# Editing a nanobody against a potassium efflux protein

The starting design is a nanobody that sets its three binding loops, CDR1 to CDR3, against a helix and an adjoining loop of a potassium efflux protein from Enterobacteriaceae.

Target sequence, possibly a single domain: MTDTTTRLVIRLGVAYGSDLEKVRKVLLKAATEHPRVMHEPMPEVFFTAFGASTLDHELRLYVRELRDRSRTVDELNRTIDQLCREKRHQHCL

Starting design: QVQLQESGGGLVQPGGSLRLSCTASESSDDIFLEGWYRQISGKERELVARIYELTGNTDYSDSVKGRFTITRDNTKNTVYLQMNSLKRGDTAVYYCNAKVFSSGPLAAIWGQGTQVTVSS

The predicted pose of the binder on its target:
């Protein structure tokens, strides 16, 4: 049964002038590389708003169990940070 | 258009070995060969093995753990599945898959499949 499946939304702002194609790729890569993130439904990224100081995005995905929410968010944020450093995506966050 | 080409399938006796290969038609940071699925006749496609780029970790279905090994050669845009100790229940069409990280929605692509038949 899939009724324990939990939707997560991770909100991120990036600086104006950031390469938004690279931002999208980093977010999707982090999601698909996380063992608790479901491959179906596939993760999605949306550019949601022009914020006061940031271009706002949402990374939307599913995990199997609610109890994994906080740990998964923490681990995803760390992976996103690492990918920005390793790929020299200076405008990720 | 990126395409995946699978090879290495065939007919083998129980206990035998095969090595499957899957090569992407182009090299790009936007394309990641993730692993292998199979479709046993009359059943839905199921995960066999997955490899993760960032950690190098691998994930296997319980039915193949200890017998199958996934590896990836980035210099050749190729992922391999070494299948040892094959059983009749491993008979299936094996598909490799990749994720494509474009400016649009995340996409999954699949190869045409390669038949593995474990006879007798």

Residues are numbered sequentially along each chain, not by an antibody scheme. All structures and effects here come from a prediction model, and real binding may differ.

In CDR1, binder Asp30 forms a salt bridge with target Lys25. CDR2 gathers around target Glu33 and reaches His39. In CDR3, binder Phe101 and Leu106 share target Leu28, while binder Lys99 meets target His39 and Met42. Each candidate is built on and compared with the template, the best design so far.

## 1. E34Y, Y52E and S102Q

Binder Tyr52 rests on target Glu33, while binder Glu34 and Ser102 only graze the target. What follows from E34Y, Y52E and S102Q?

Result: Predicted binding is greatly reduced, and no reliable pose emerges. Placing a negative charge beside target Glu33 may contribute, although the edits are not separated.

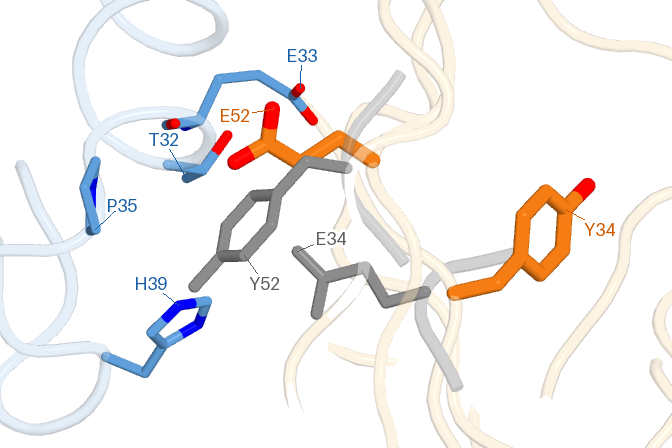
Y52E and E34Y are laid onto the template's pose near target Glu33 and His39, with old side chains gray, new ones orange and target residues blue. Each close-up shows one of several predicted models, with close polar atoms joined by dashes; the text goes by what most predictions agree on, which may be fewer bonds.

## 2. L54F and L106Y

Binder Leu54 contacts target Glu33 and Leu83, and binder Leu106 lies against target Leu28 and Met42. How do the aromatic edits L54F and L106Y fare?

Result: The pair is predicted to be very harmful, leaving the nanobody's placement uncertain. A bulky, polar-tipped tyrosine may fit poorly on the hydrophobic patch at target Leu28.

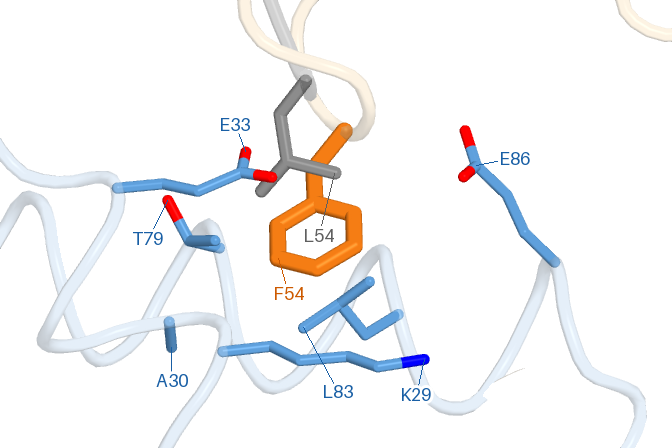
L54F is shown near target Lys29, Glu33 and Leu83.

## 3. R50Y and E53R

Binder Arg50 leans on target His39. Binder Glu53 forms a salt bridge with target Lys29 but lies near the like-charged target Glu33. What do R50Y and E53R do?

Result: The predicted effect is strongly negative, with no dependable pose. The new arginine might repel target Lys29, or the old one may be needed at target His39.

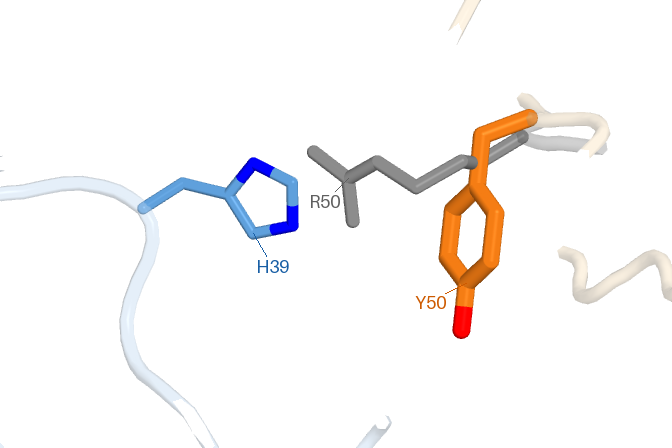
R50Y is laid onto the template's pose beside target His39.

## 4. E53F and L106I

Binder Glu53 pairs with target Lys29, and binder Leu106 covers target Leu28 and Met42. What happens with E53F and L106I?

Result: Predicted binding falls sharply, and the complex is poorly defined. Isoleucine branches closer to the backbone than leucine and may fit differently, but the removed charge could also matter.

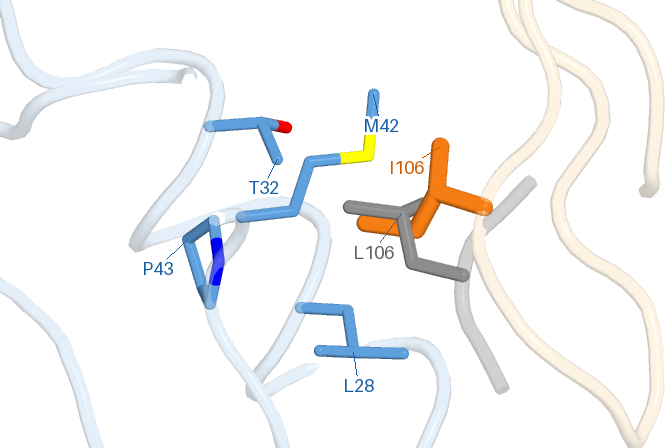
L106I is shown with target Leu28, Thr32 and Met42.

## 5. L106M and A108M

Binder Leu106 sits against target Leu28 and Met42, and binder Ala108 brushes the latter. How do L106M and A108M affect the design?

Result: They are predicted to be harmful, and no trustworthy pose is found. Flexible methionine may be a poor substitute for leucine's shape, or may crowd binder position 108.

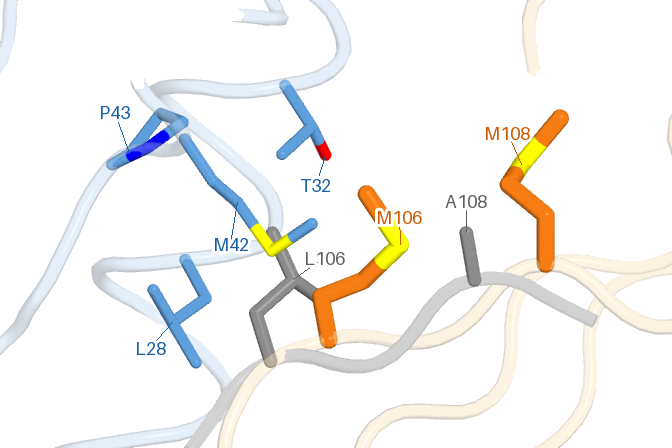
L106M and A108M are shown near target Leu28 and Met42.

## 6. E34Y and F101Q

Binder Phe101 lies across target Lys25, Leu28 and Lys29, while binder Glu34 skims target Thr32 and His39. What comes of E34Y and F101Q?

Result: Predicted binding is much reduced, without a settled pose. Glutamine probably cannot replace a ring lying on leucine and the hydrocarbon stems of lysines. However, E34Y also appears in candidate 1 and may share the blame.

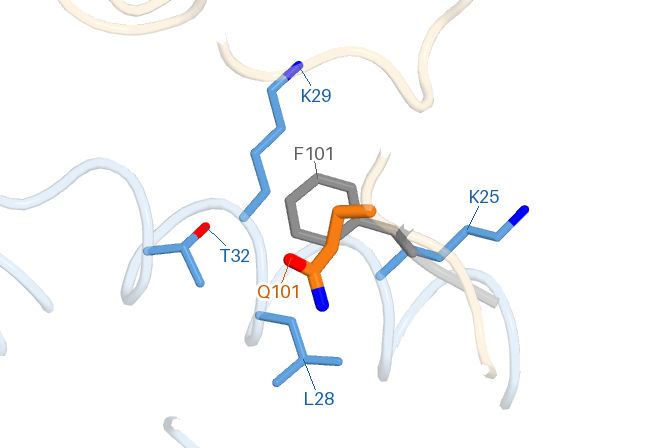
F101Q is shown against target Lys25, Leu28 and Lys29.

## 7. R50N, K99T and F101A

Binder Arg50 and Lys99 both contact target His39, and binder Phe101 rests on the target helix. What is the effect of R50N, K99T and F101A?

Result: The trio is predicted to be very harmful, and the nanobody cannot be placed reliably. Shortening three interface side chains at once probably removes too much contact surface.

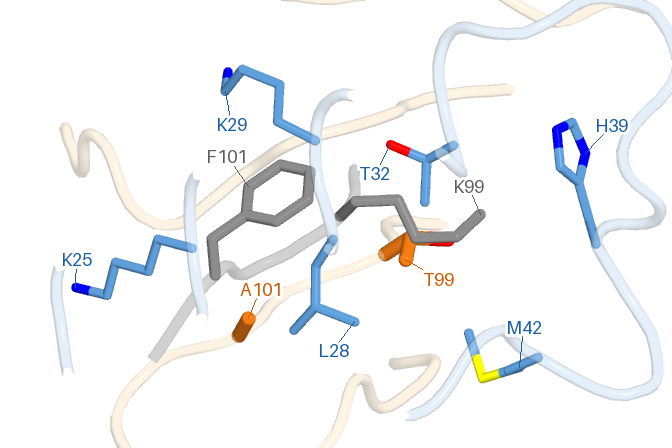
F101A and K99T are shown near target Leu28, Lys29, His39 and Met42.

## 8. F32H

Binder Phe32 makes only glancing contact with target Lys29 and Glu33. What does F32H do on its own?

Result: Predicted binding is improved, and this candidate becomes the template. Binder His32 just reaches target Glu33, and binder Glu53 stops packing against target Lys29. These contacts do not explain the gain, though a smaller, polar ring may suit the charged surroundings.

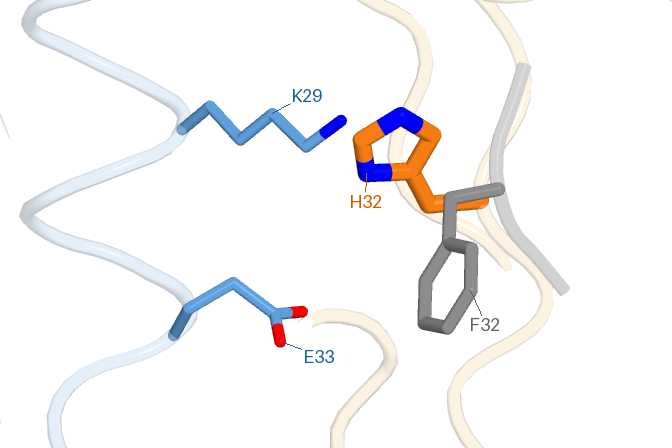
F32H is shown beside target Lys29 and Glu33.

## 9. H32D and Y52N

Binder His32 grazes target Glu33, and binder Tyr52 now rests on target Glu33 and Pro35. How do H32D and Y52N fare?

Result: The predicted effect is strongly negative, and the pose becomes uncertain. Aspartate may repel target Glu33, while asparagine lacks tyrosine's broad packing surface.

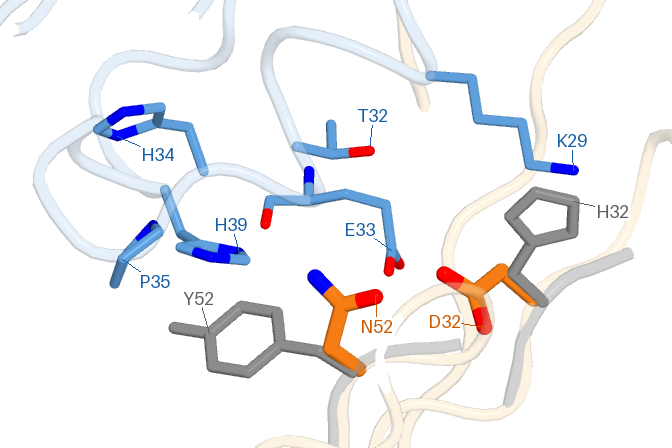
Y52N and H32D are laid onto the template's pose near target Lys29, Glu33 and Pro35.

## 10. E34S and L54Y

Binder Glu34 skims target Thr32 and His39. Binder Leu54 contacts target Lys29, Glu33 and Leu83. What follows from E34S and L54Y?

Result: The pair is predicted to be helpful, and both edits enter the template. Binder Tyr54 leaves target Leu83 but keeps the other contacts, including a backbone hydrogen bond to Glu33. Binder Ser34 has no steady partner.

Target Lys29 trades its salt bridge with binder Glu53 for one with binder Asp30 and gains a backbone hydrogen bond with binder Asp29. Binder Phe101 also reaches target Thr32. Better seating of CDR1 may explain the gain, which cannot be assigned to either edit alone.

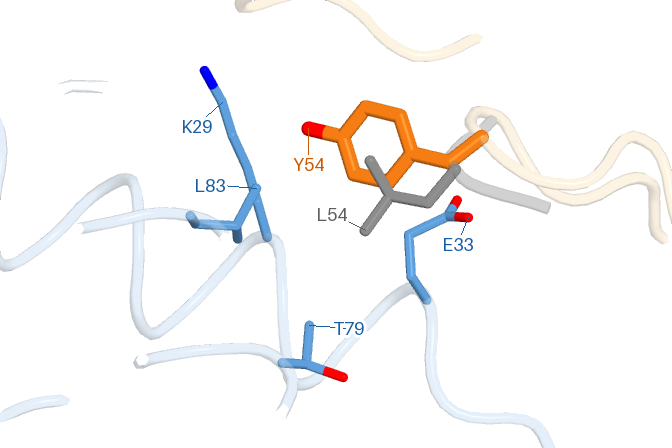
L54Y is shown with target Lys29, Glu33 and Leu83.

## 11. H32F, Y54L and A108S

Binder His32 and Tyr54 now both press on target Lys29, while binder Ala108 brushes target Met42. What happens when the reversions H32F and Y54L accompany A108S?

Result: Predicted binding is greatly reduced. Binder Leu54 regains target Leu83, but binder Asp29 and Asp30 lose their bonds to target Lys29. This suggests that the network around that lysine is worth more than the recovered hydrophobic contact.

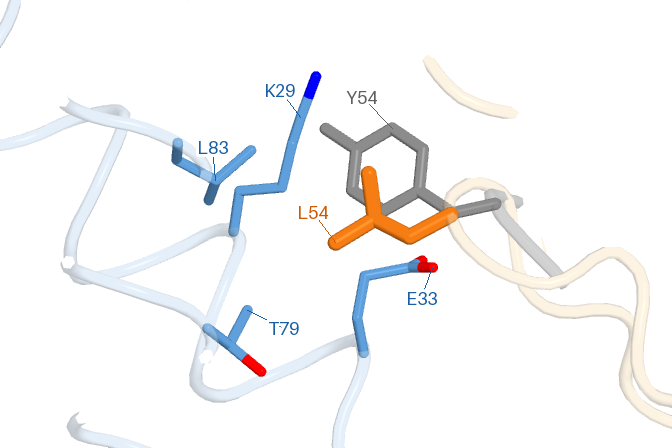
Y54L is shown near target Lys29, Glu33 and Leu83.

## 12. D30E

Binder Asp30 forms salt bridges with target Lys25 and Lys29. What does D30E, with the same charge and one more carbon, do?

Result: The edit is predicted to be very harmful. Binder Glu30 bridges only to target Lys25. Binder His32 also loses its packing against target Lys29, and binder Ser103 its backbone hydrogen bond to target Arg24. Aspartate's shorter reach seems suited to engaging both lysines.

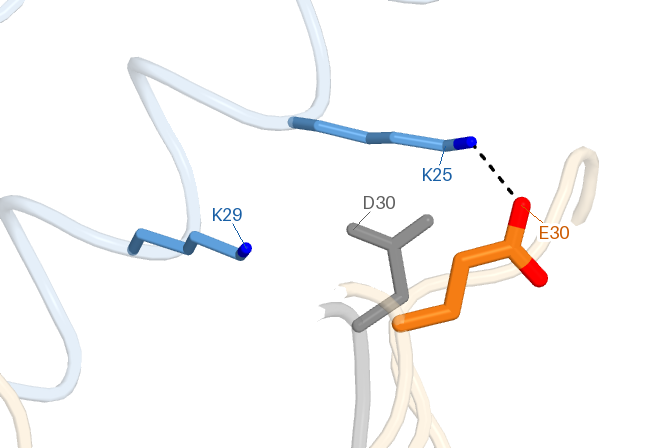
D30E is shown with target Lys25 and Lys29.

## 13. E53L

Binder Glu53 now makes just a backbone hydrogen bond to target Glu33. How does E53L fare?

Result: The predicted effect is negative. Binder Leu53 keeps that bond, so the contacts do not explain the decline.

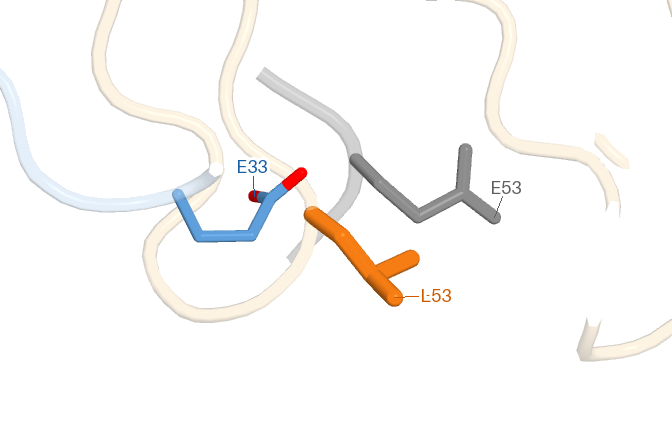
E53L is shown beside target Glu33.

## 14. H32F, Y54L and K99Y

Binder His32 and Tyr54 contact target Lys29, and binder Lys99 lies along target His39 and Met42. What comes of H32F, Y54L and K99Y?

Result: Predicted binding drops steeply. Binder Tyr99 keeps the packing and hydrogen bonds to target His39, but binder Asp29 and Asp30 again release target Lys29. The resemblance to candidate 11 points toward the shared reversions, leaving K99Y's own effect unknown.

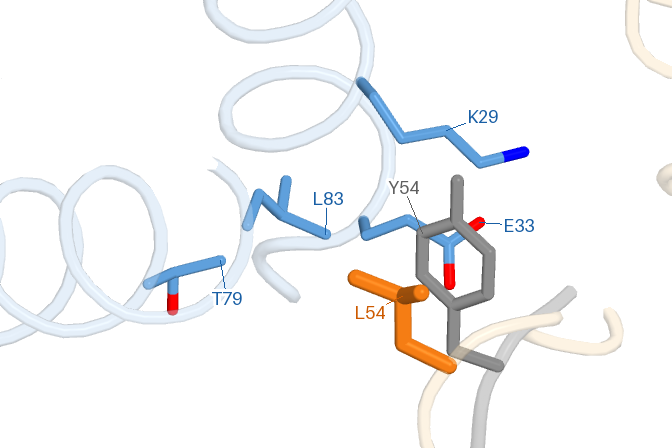
Y54L is shown among target Lys29, Glu33, Thr79 and Leu83.

## 15. H32I, Y54L and S102A

Binder His32 and Tyr54 rest on target Lys29, while binder Ser102 grazes target Arg24 and Lys25. What do H32I, Y54L and S102A do?

Result: Together they are predicted to be very harmful, and no reliable pose remains. Hydrophobic replacements for the two polar rings may again unsettle the arrangement around target Lys29.

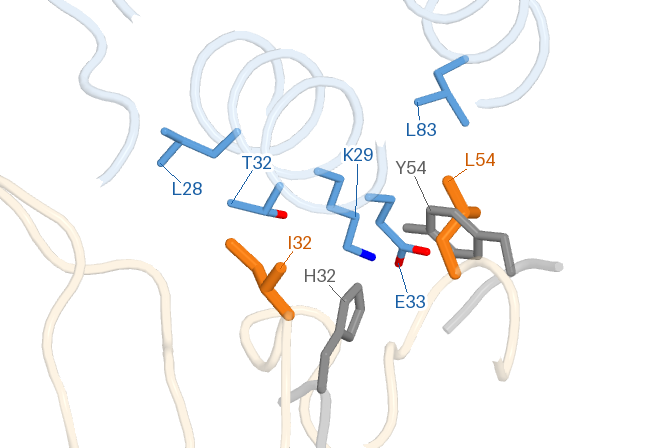
Y54L and H32I are shown near target Lys29, Glu33 and Leu83.

## 16. E53Y, S103G and A107V

Binder Glu53 has a backbone hydrogen bond to target Glu33. Binder Ser103 contacts target Glu21 and Arg24, and binder Ala107 skims target Met42. What follows from E53Y, S103G and A107V?

Result: The predicted effect is positive, and all three edits join the template. Binder Tyr53 keeps the backbone bond, Gly103 only brushes the target, and Val107 makes no lasting contact. No new contact accounts for the gain. Removing a negative charge near target Glu33 cannot be the whole story, given E53L, though glycine might let CDR3 turn more easily.

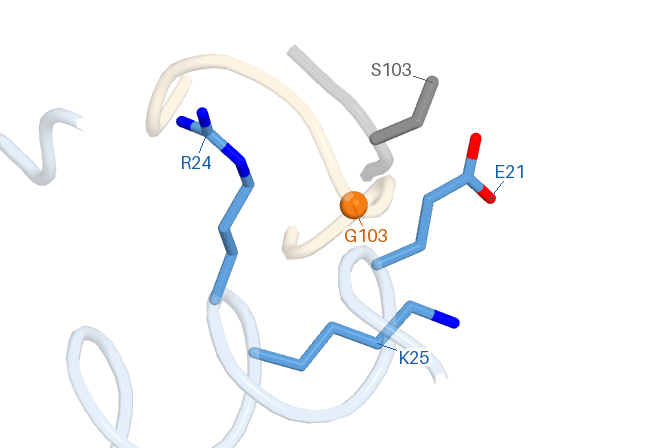
S103G is shown near target Glu21, Arg24 and Lys25.

## 17. Y53L and G103N

Binder Tyr53 holds the backbone bond to target Glu33, and binder Gly103 lightly touches target Glu21, Arg24 and Lys25. How do Y53L and G103N fare?

Result: Predicted binding is much reduced. Binder Asn103 gains hydrogen bonds to target Glu21 and Arg24, yet binder His32 loses its packing on target Lys29 and binder Lys99 its hydrogen bond to target His39. Contacts at the edge may come at the expense of central ones, and leucine at binder position 53 is already disfavored in candidate 13.

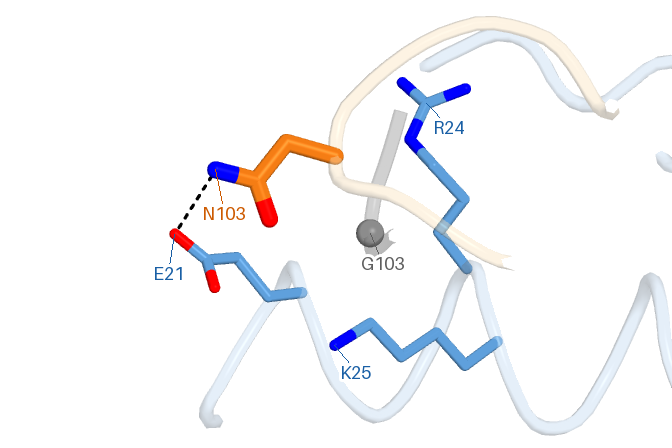
G103N is shown with target Glu21, Arg24 and Lys25.

## 18. D30Y

Binder Asp30 lies against target Lys25 and pairs with both it and target Lys29. What does D30Y do?

Result: The predicted effect is strongly negative, with no dependable pose. Bulky, neutral tyrosine cannot form either salt bridge, which is the likely cause.

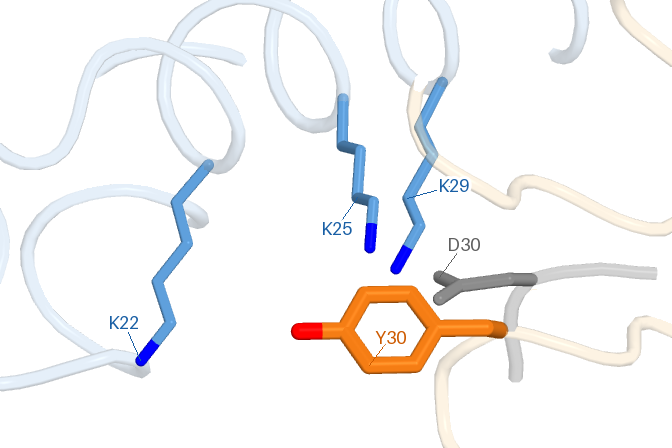
D30Y is shown near target Lys22, Lys25 and Lys29.

## What the target wants from a binder

Candidate 16 is the best design overall, with predicted binding greatly improved over the start and a confidently modelled interface. It carries F32H, E34S, E53Y, L54Y, S103G and A107V.

Final design: QVQLQESGGGLVQPGGSLRLSCTASESSDDIHLSGWYRQISGKERELVARIYYYTGNTDYSDSVKGRFTITRDNTKNTVYLQMNSLKRGDTAVYYCNAKVFSGGPLVAIWGQGTQVTVSS

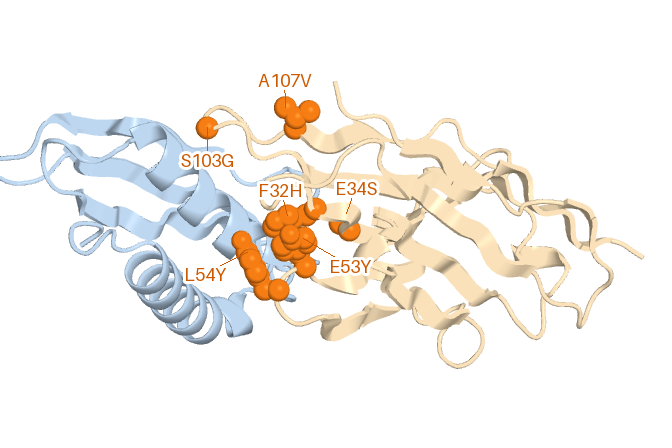
The whole final complex is shown with the target pale blue, the binder pale orange and side chains that differ from the start as orange spheres.

The predictions favor a binder organized around target Lys25 and Lys29. The clearest preference is for a short acid, aspartate, at binder position 30, where it pairs with both. Polar rings at binder His32 and Tyr54 lie against target Lys29, while binder Asp29 adds a backbone hydrogen bond there and a salt bridge to target Lys87.

Binder tyrosines 52 to 54 surround target Glu33, and the long side chains of binder Arg50 and Lys99 hydrogen bond to target His39. An aromatic ring at binder position 101 and leucine at 106 together cover target Leu28, Thr32 and Met42. Small residues at binder positions 34 and 103 accompany predicted gains. These preferences rest mostly on combined edits and are less certain.

The predictions disfavor glutamate or tyrosine at binder position 30, leucine at 53, and purely hydrophobic side chains at 32 and 54 together. They also argue for caution in shrinking binder Tyr52 or Phe101, reshaping Leu106, or adding hydrogen bonds at the cost of the contacts around target Lys29.